The target is bacterial NADH-ubiquinone oxidoreductase chain F.

Target sequence: MFSVSGHVVKPANFEVSMGMPFKELLELAGGMRDGAKLKAVIPGGSSTPVLTAEVAMGMTMDYDGIDKAGSMLGAGSVIVMDESTCMVEALTRLAHFYYDESCGQCTPCREGTGWLYRVLKRIMDGKGKADDINLLLGVQDKIQGNTICALGDAAAMPVESFIRCFREEFEYYIEHGKSMVKG

Starting binder: SRQEAYGEIVREQFRRAGASPATLRELRRIARLGSDREALRALRRLARREGSVAAMQAFINFHFMLLLDQ

Backbone model:
């Protein structure tokens, strides 16, 4: 069973066979809203790597198919985003959510999630610096595998994939002080 | 309705996170709350009561889903 949400016509739980093409699962969800164009998919919930539309449209919804595409099955919570989505803003909001919910029990999680959010917020405030992308990648790398609970890893993992898949948006935001998507 | 769909999605994610029967029963009411803010507040309380990372991730996924819906 996969949960499908985001910019689809019919968000729902879908009881489907493992190995179904993502394209068919998207069709079951009624396709993209209002004729919008697919931009990004997170197949295993907000804590798993994001995929581009091109990669997602070619993957199958099974452990090996999602792994080969570069993500994780996770909780099977498929999050679909259309081209109206600013990936810098989306990542910043996710980093904020994870920072707010950090229990504070381990230092890498508490301090690392705070650093991720503060750097991303600085970029969104138009005060980003050329080295901020490398700073984000460095911080997320130090969090992963060094936390007592999985929440720290969950906060860090999207940072790498959002930057890898949508690097131009982050560079644009740093250079121009505003969203490439929303202005 | 979209609200009902989100309620069903959230319940499934909490079920997979190992949520107690009592929590799963309470989740049925969250889809009927009158505002997103009340739903988020109730859901956060349930996730914290479960005390698992998986339940907290389900709450964060729901918050992110609502954000995308705007």
């Amino acid at each position: 069973m996969f949960s499908v949400s985001g910019h689809v016509v019919k968000p729902a739980n879908f009881e489907v066979s493992m190995g179904m093409p993502f394209k068919e699962l998207l069709e079951l969800a009624g396709g993209m809203r209002d004729g919008a164009k697919l931009k990004a998919v997170i197949p295993g919930g907000s804590s798993t790597p994001v995929l581009t539309a091109e990669v997602a449209m070619g993957m199958t919804m099974d452990y090996d198919g999602i792994d080969k595409a570069g993500s994780m099955l996770g909780a099977g919570s498929v999050i679909v985003m259309d081209e109206s989505t600013c990936m810098v803003e989306a990542l910043t909001r996710l980093a904020h959510f994870y920072y707010d919910e950090s229990c504070g029990q381990c230092t890498p999680c508490r301090e690392g999630t705070g650093w991720l959010y503060r750097v991303l917020k600085r970029i969104m405030d138009g005060k980003g610096k050329a080295d901020d992308i490398n700073l984000l990648l460095g911080v997320q790398d130090k969090i992963q595998g060094n936390t007592i609970c999985a929440l720290g890893d969950a906060a860090a993992m999207p940072v790498e994939s959002f930057i890898r898949c949508f690097r131009e948006e982050f560079e644009y935001y740093i250079e121009h002080g505003k969203s490439m998507v929303k202005g | 309705s979209r609200q009902e769909a989100y309620g069903e999605i959230v319940r499934e994610q909490f079920r997979r996170a190992g949520a107690s029967p009592a929590t799963l029963r309470e989740l049925r009411r969250i889809a009927r709350l009158g505002s997103d803010r009340e739903a988020l507040r109730a859901l956060r309380r349930l996730a914290r009561r479960e005390g698992s990372v998986a339940a907290m991730q389900a709450f964060i996924n729901f918050h992110f889903m609502l954000l995308l819906d705007q």

All structures and binding effects described here are computed predictions, not measurements.

The first trial changes E to K at position 12. In this binder, the mutation is not predicted to alter binding. E12, in helix 1, rests against target M1 and N13. K12 keeps M1 but trades N13 for a hydrogen bond to target S3, which binder Q13 gives up. The exchange appears even, and the starting design stays.

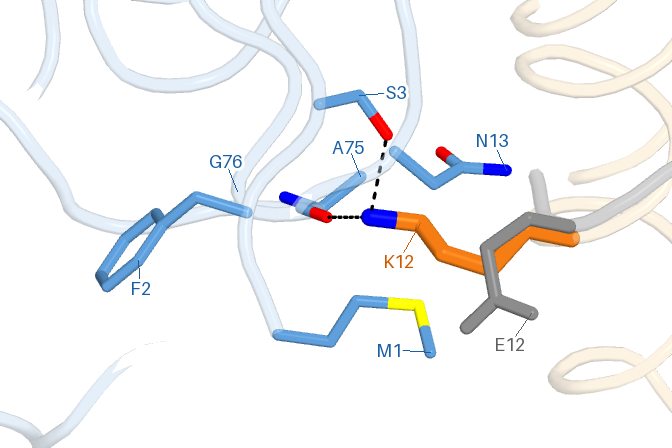
E to K at position 12 near target M1, S3 and N13, with the old side chain gray, the new one orange and target residues blue. Here and below, any dashes link polar atoms that lie close in one sampled model; only those that persist from model to model count as bonds in the text.

Trial 2 changes R to I at position 2, R to Y at 16, L to Q at 67 and D to T at 69. Basically, the set pushes predicted binding nowhere. In helix 1, I2 cannot make the hydrogen bonds that R2 donates to the target backbone at G6, V8 and V9, and Y16 likewise loses backbone bonds. In helix 4, Q67 adds a hydrogen bond to target R93 and T69 settles against target G6. Gains may offset losses, and nothing is kept.

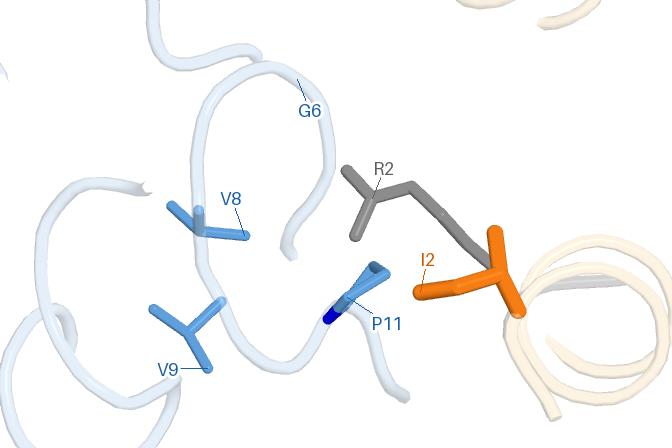
R to I at position 2, near target G6, V8, V9 and P11.

Trial 3 changes I to D at position 9 and F to Y at 59. It seems from the prediction that this variant binds less strongly than the best design so far. I9 lies against target S3, P11 and A12, whereas D9 hydrogen bonds to target S3 and S77 and leaves the nonpolar pair. Y59 touches target E101 just as F59 does. Replacing nonpolar contact with a charge that is costly to bury is a plausible cause, though untested alone.

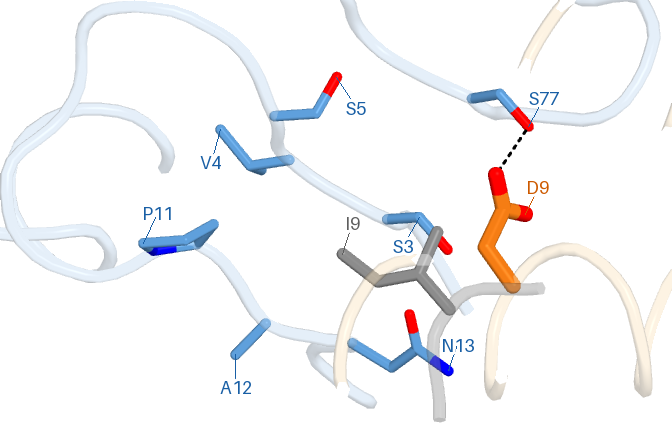
I to D at position 9, near target S3, P11, A12 and S77.

Trial 4 changes R to Y at position 2, I to P at 9, R to Q at 44 and I to A at 60. These mutations sharply reduce predicted binding. No reliable bound structure emerges, so only the old contacts offer clues. Proline may disrupt helix 1, Q44 cannot form the salt bridge from helix 3 to target E101, and A60 has little bulk to cover target F97 and Y98.

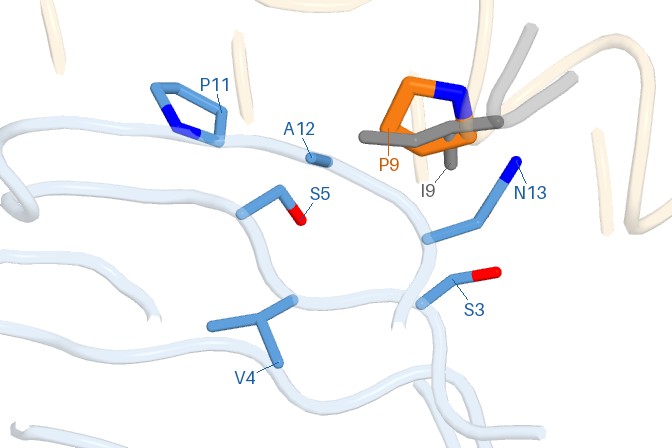
I to P at position 9, near target S3, P11 and A12.

Trial 5 changes E to Y at position 12, V to L at 53, H to V at 63 and L to Y at 68. Together they push predicted binding far downward. Y12 and V63 keep their predecessors' partners, and L53 loses target C149. Y68, near the end of helix 4, moves from target M81 toward T85 and A90, while binder F64 loses target F97. The larger ring may unsettle the helix, but the blame cannot be assigned.

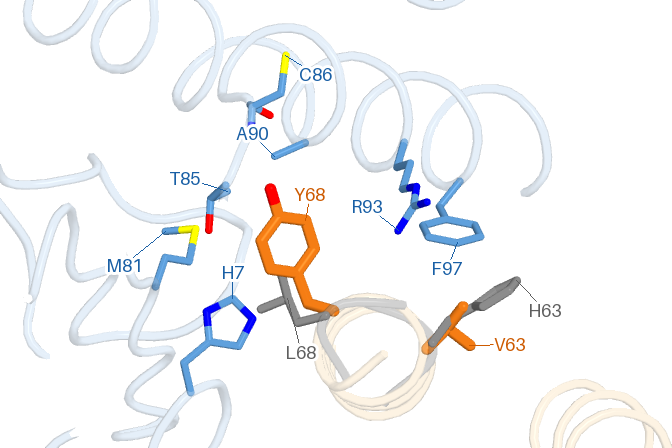
L to Y at position 68 and H to V at 63, near target H7, M81 and F97.

Trial 6 changes N to D at position 61. This variant is expected to bind more strongly than the best design so far. N61, in helix 4, hydrogen bonds to both the side chain and backbone of target S46. D61 keeps those bonds and fits closely against target G45 and S46, while binder F64 gains target M81. A carboxylate of nearly the same size probably accepts this loop's hydrogen bonds better than an amide does. D61 is carried forward.

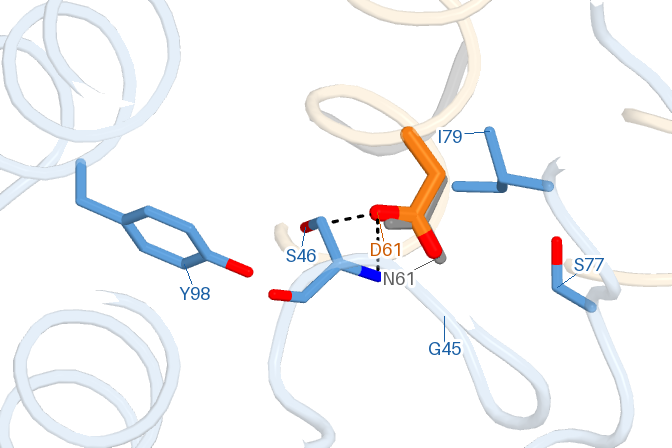
N to D at position 61, near target G45 and S46.

Trial 7 changes R to H at position 2, A to V at 5, R to N at 44 and D back to N at 61. In this binder, the combination greatly reduces predicted binding. The model cannot place it with confidence. Reversing the previous gain probably contributes. Shorter side chains may also forfeit R2's backbone bonds and R44's salt bridge, and V5 adds bulk where A5 meets target P11.

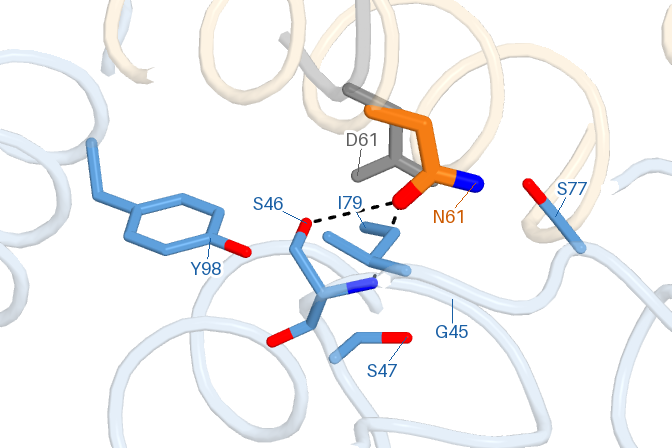
D to N at position 61, near target G45, S46 and S47.

Trial 8 changes R to Y at position 48 and I to V at 60. Basically, the pair pushes predicted binding downward. R48's salt bridge from helix 3 to target E101 becomes a hydrogen bond from a neutral ring. V60, one carbon smaller than I60, still meets target F97 and Y98 but misses E101. Both loosen the hold on that glutamate, so either could be responsible.

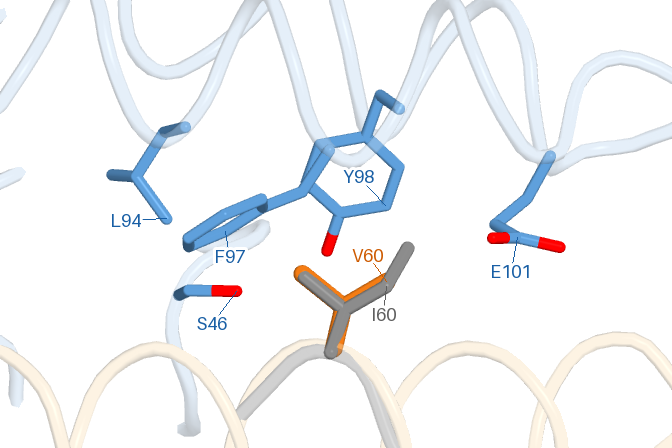
I to V at position 60, near target F97, Y98 and E101.

Trial 9 changes Q to G at position 13 and L to I at 67. The modelled variant seems to bind about as strongly as the best design so far. G13 gives up Q13's contacts with target S3 and S77, but binder R16 picks up hydrogen bonds to target S3 and G76, perhaps compensating. I67 meets target R93 and F97 just as L67 does. Neither mutation is kept.

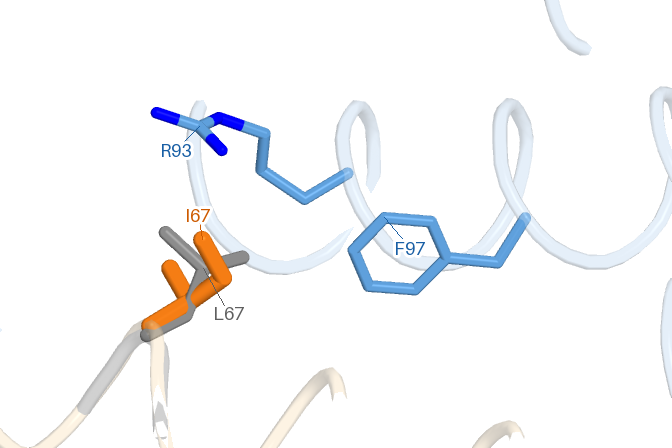
L to I at position 67, near target R93 and F97.

Trial 10 changes Q to E at position 57 and I to F at 60. These mutations reduce predicted binding. E57 preserves the hydrogen bond to target S47. F60 keeps I60's partners and reaches target L151, which binder V53 loses. The ring may crowd this stretch of helix 4, or the new charge may be unwelcome; the contacts do not settle it.

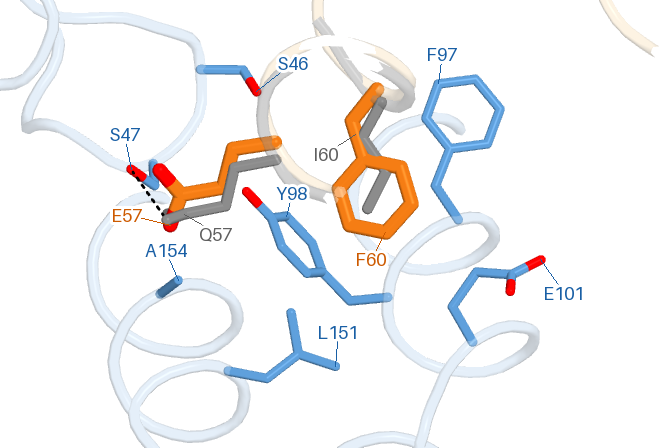
I to F at position 60 and Q to E at 57, near target S47, F97, Y98 and L151.

Trial 11 changes R to M at position 44, Q to N at 57, I to L at 60 and D to E at 61. The set pushes predicted binding steeply downward. Both salt bridges to target E101 disappear, N57 only grazes target S47, and L60 slips off target F97. The longer E61 leaves target S46 for S77. Even conservative swaps alter reach and shape, which probably matters where polar partners must line up.

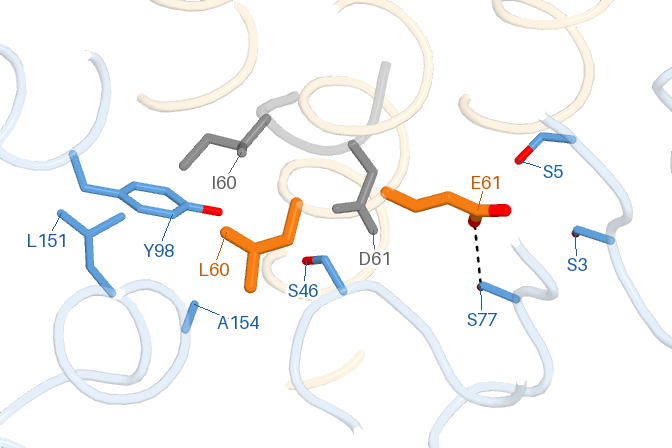
D to E at position 61 and I to L at 60, near target S46, S77 and Y98.

Trial 12 changes L to S at position 67. This variant is expected to bind about as strongly as the best design so far. S67 loses target F97 but stays against R93, adding a hydrogen bond through its own backbone. Leucine's nonpolar bulk seems dispensable here, though the swap earns no place in the design.

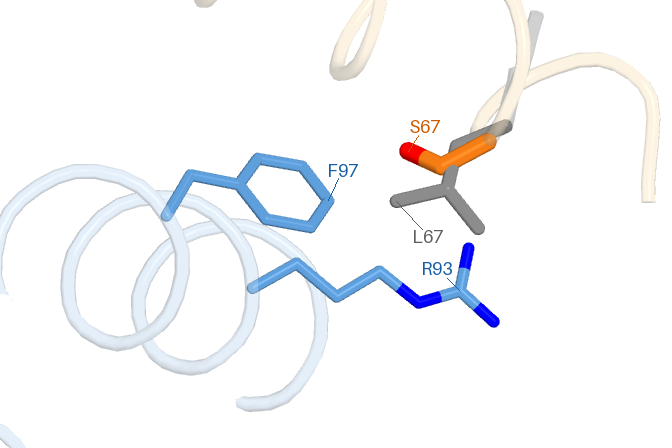
L to S at position 67, near target R93 and F97.

Trial 13 changes T to V at position 23 and L to W at 67. In this binder, the pair boosts predicted binding. W67 leaves target F97 and spreads across E89, A90 and R93, helical surface that a broad ring can cover more fully than smaller residues. Position 23, in helix 2, has no lasting target contact either way. That points toward tryptophan, although V23 could help indirectly. Both are carried forward.

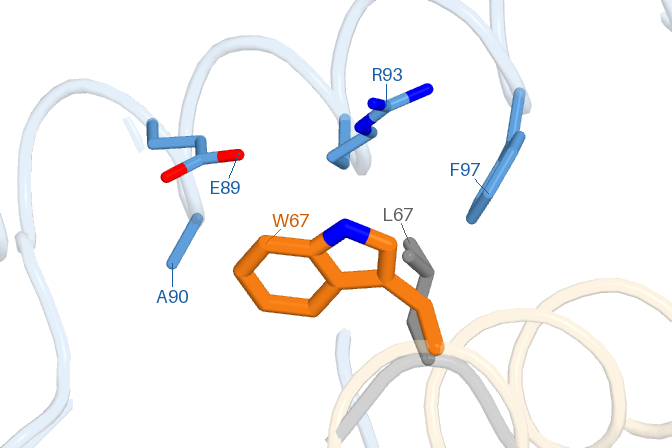
L to W at position 67, near target E89, A90, R93 and F97.

Trial 14 changes D to T at position 61. Basically, this pushes predicted binding downward. T61 retains the hydrogen bonds to target S46 and touches I79, but loses the snug fit against G45 and S46. Since N also trails D, hydrogen bonding alone appears insufficient, and aspartate's charge and shape probably matter. D61 stays.

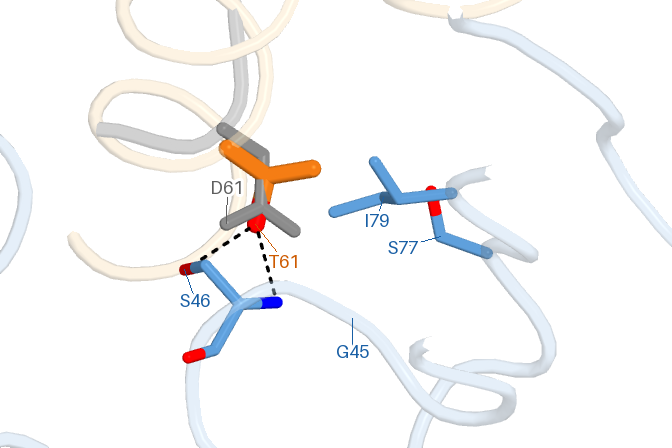
D to T at position 61, near target G45, S46 and I79.

Trial 15 changes Q to R at position 3, L to V at 27, V to P at 53 and H to Q at 63. It seems from the prediction that this variant binds more strongly than the best design so far. Positions 3 and 27 make no lasting target contact, Q63 meets target F97 as H63 does, and P53 keeps target A150 but loses L151. These contacts do not explain the gain, though proline may steady the start of helix 4. All four are carried forward.

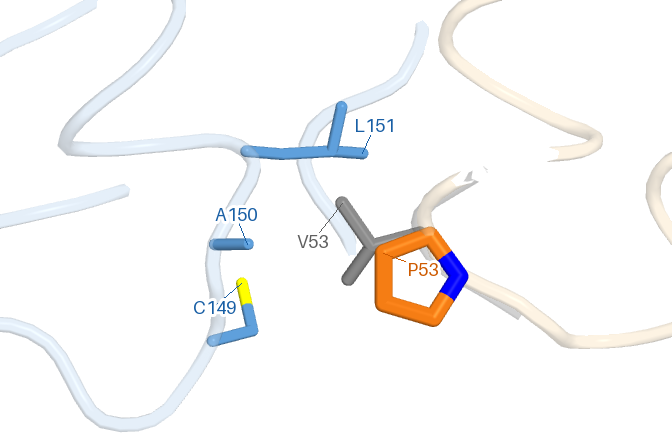
V to P at position 53, near target C149, A150 and L151.

Trial 16 changes I to V at position 9, Q to Y at 13, Q to V at 63 and L to W at 68. These mutations sharply reduce predicted binding. V9 loses target S3 and S5, Y13 hydrogen bonds to target S77, and V63 stays on target F97. W68 spreads to target G6 and I79, while binder F64 loses target M81. As in trial 5, a large ring at 68 accompanies V63 and a disturbed F64, so crowding is possible but unproven.

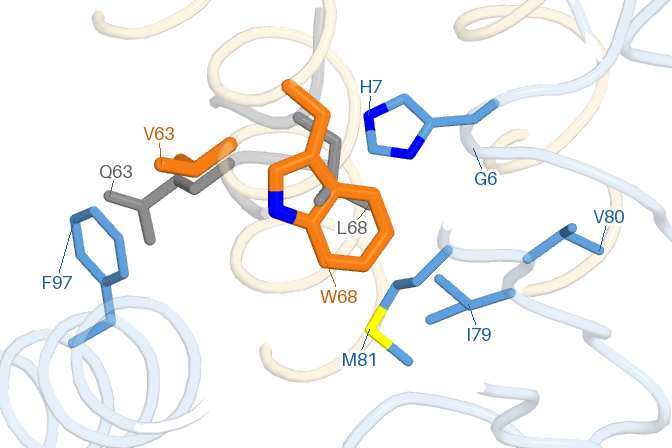
L to W at position 68 and Q to V at 63, near target H7, I79, M81 and F97.

The best design overall comes from trial 15 and is predicted to bind far better than the start, with a confidently modelled interface.

Final binder: SRREAYGEIVREQFRRAGASPAVLREVRRIARLGSDREALRALRRLARREGSPAAMQAFIDFQFMLWLDQ

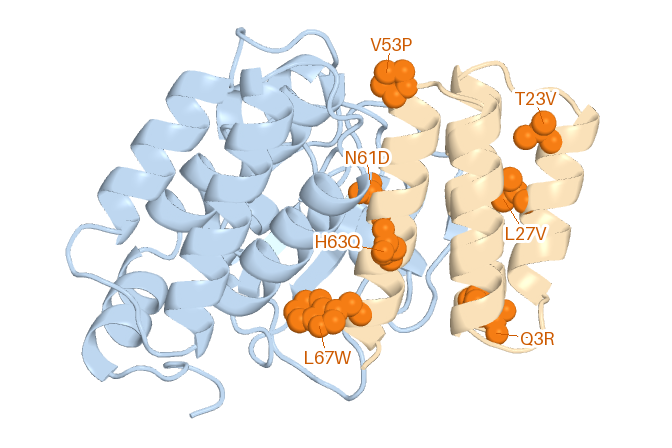
The final complex, with the target pale blue, the binder pale orange and side chains that differ from the start as orange spheres.

The predictions favor a binder whose helix 4 combines nonpolar packing with a short, charged anchor. D61 at the target's G45–S46 loop has the clearest support, beating both N and T. I60 covers target F97 and Y98, and F64, never varied, lies against target I79, M81, A90, L94 and F97. Position 67 tolerates several side chains, with W over target E89, A90 and R93 in the best design. Binder R44 and R48 supply positive charge to target E101. In helix 1, I9 offers nonpolar contact to target S3, S5 and A12, and R2 bonds to the target's loop backbone, while positions 12 and 13 look more forgiving.

The predictions argue against replacing I9 or I60, neutralizing the arginines facing target E101, lengthening D61, or putting a large ring at 68. Each of these warnings comes from combined mutations, so it is less certain than the preference for D61.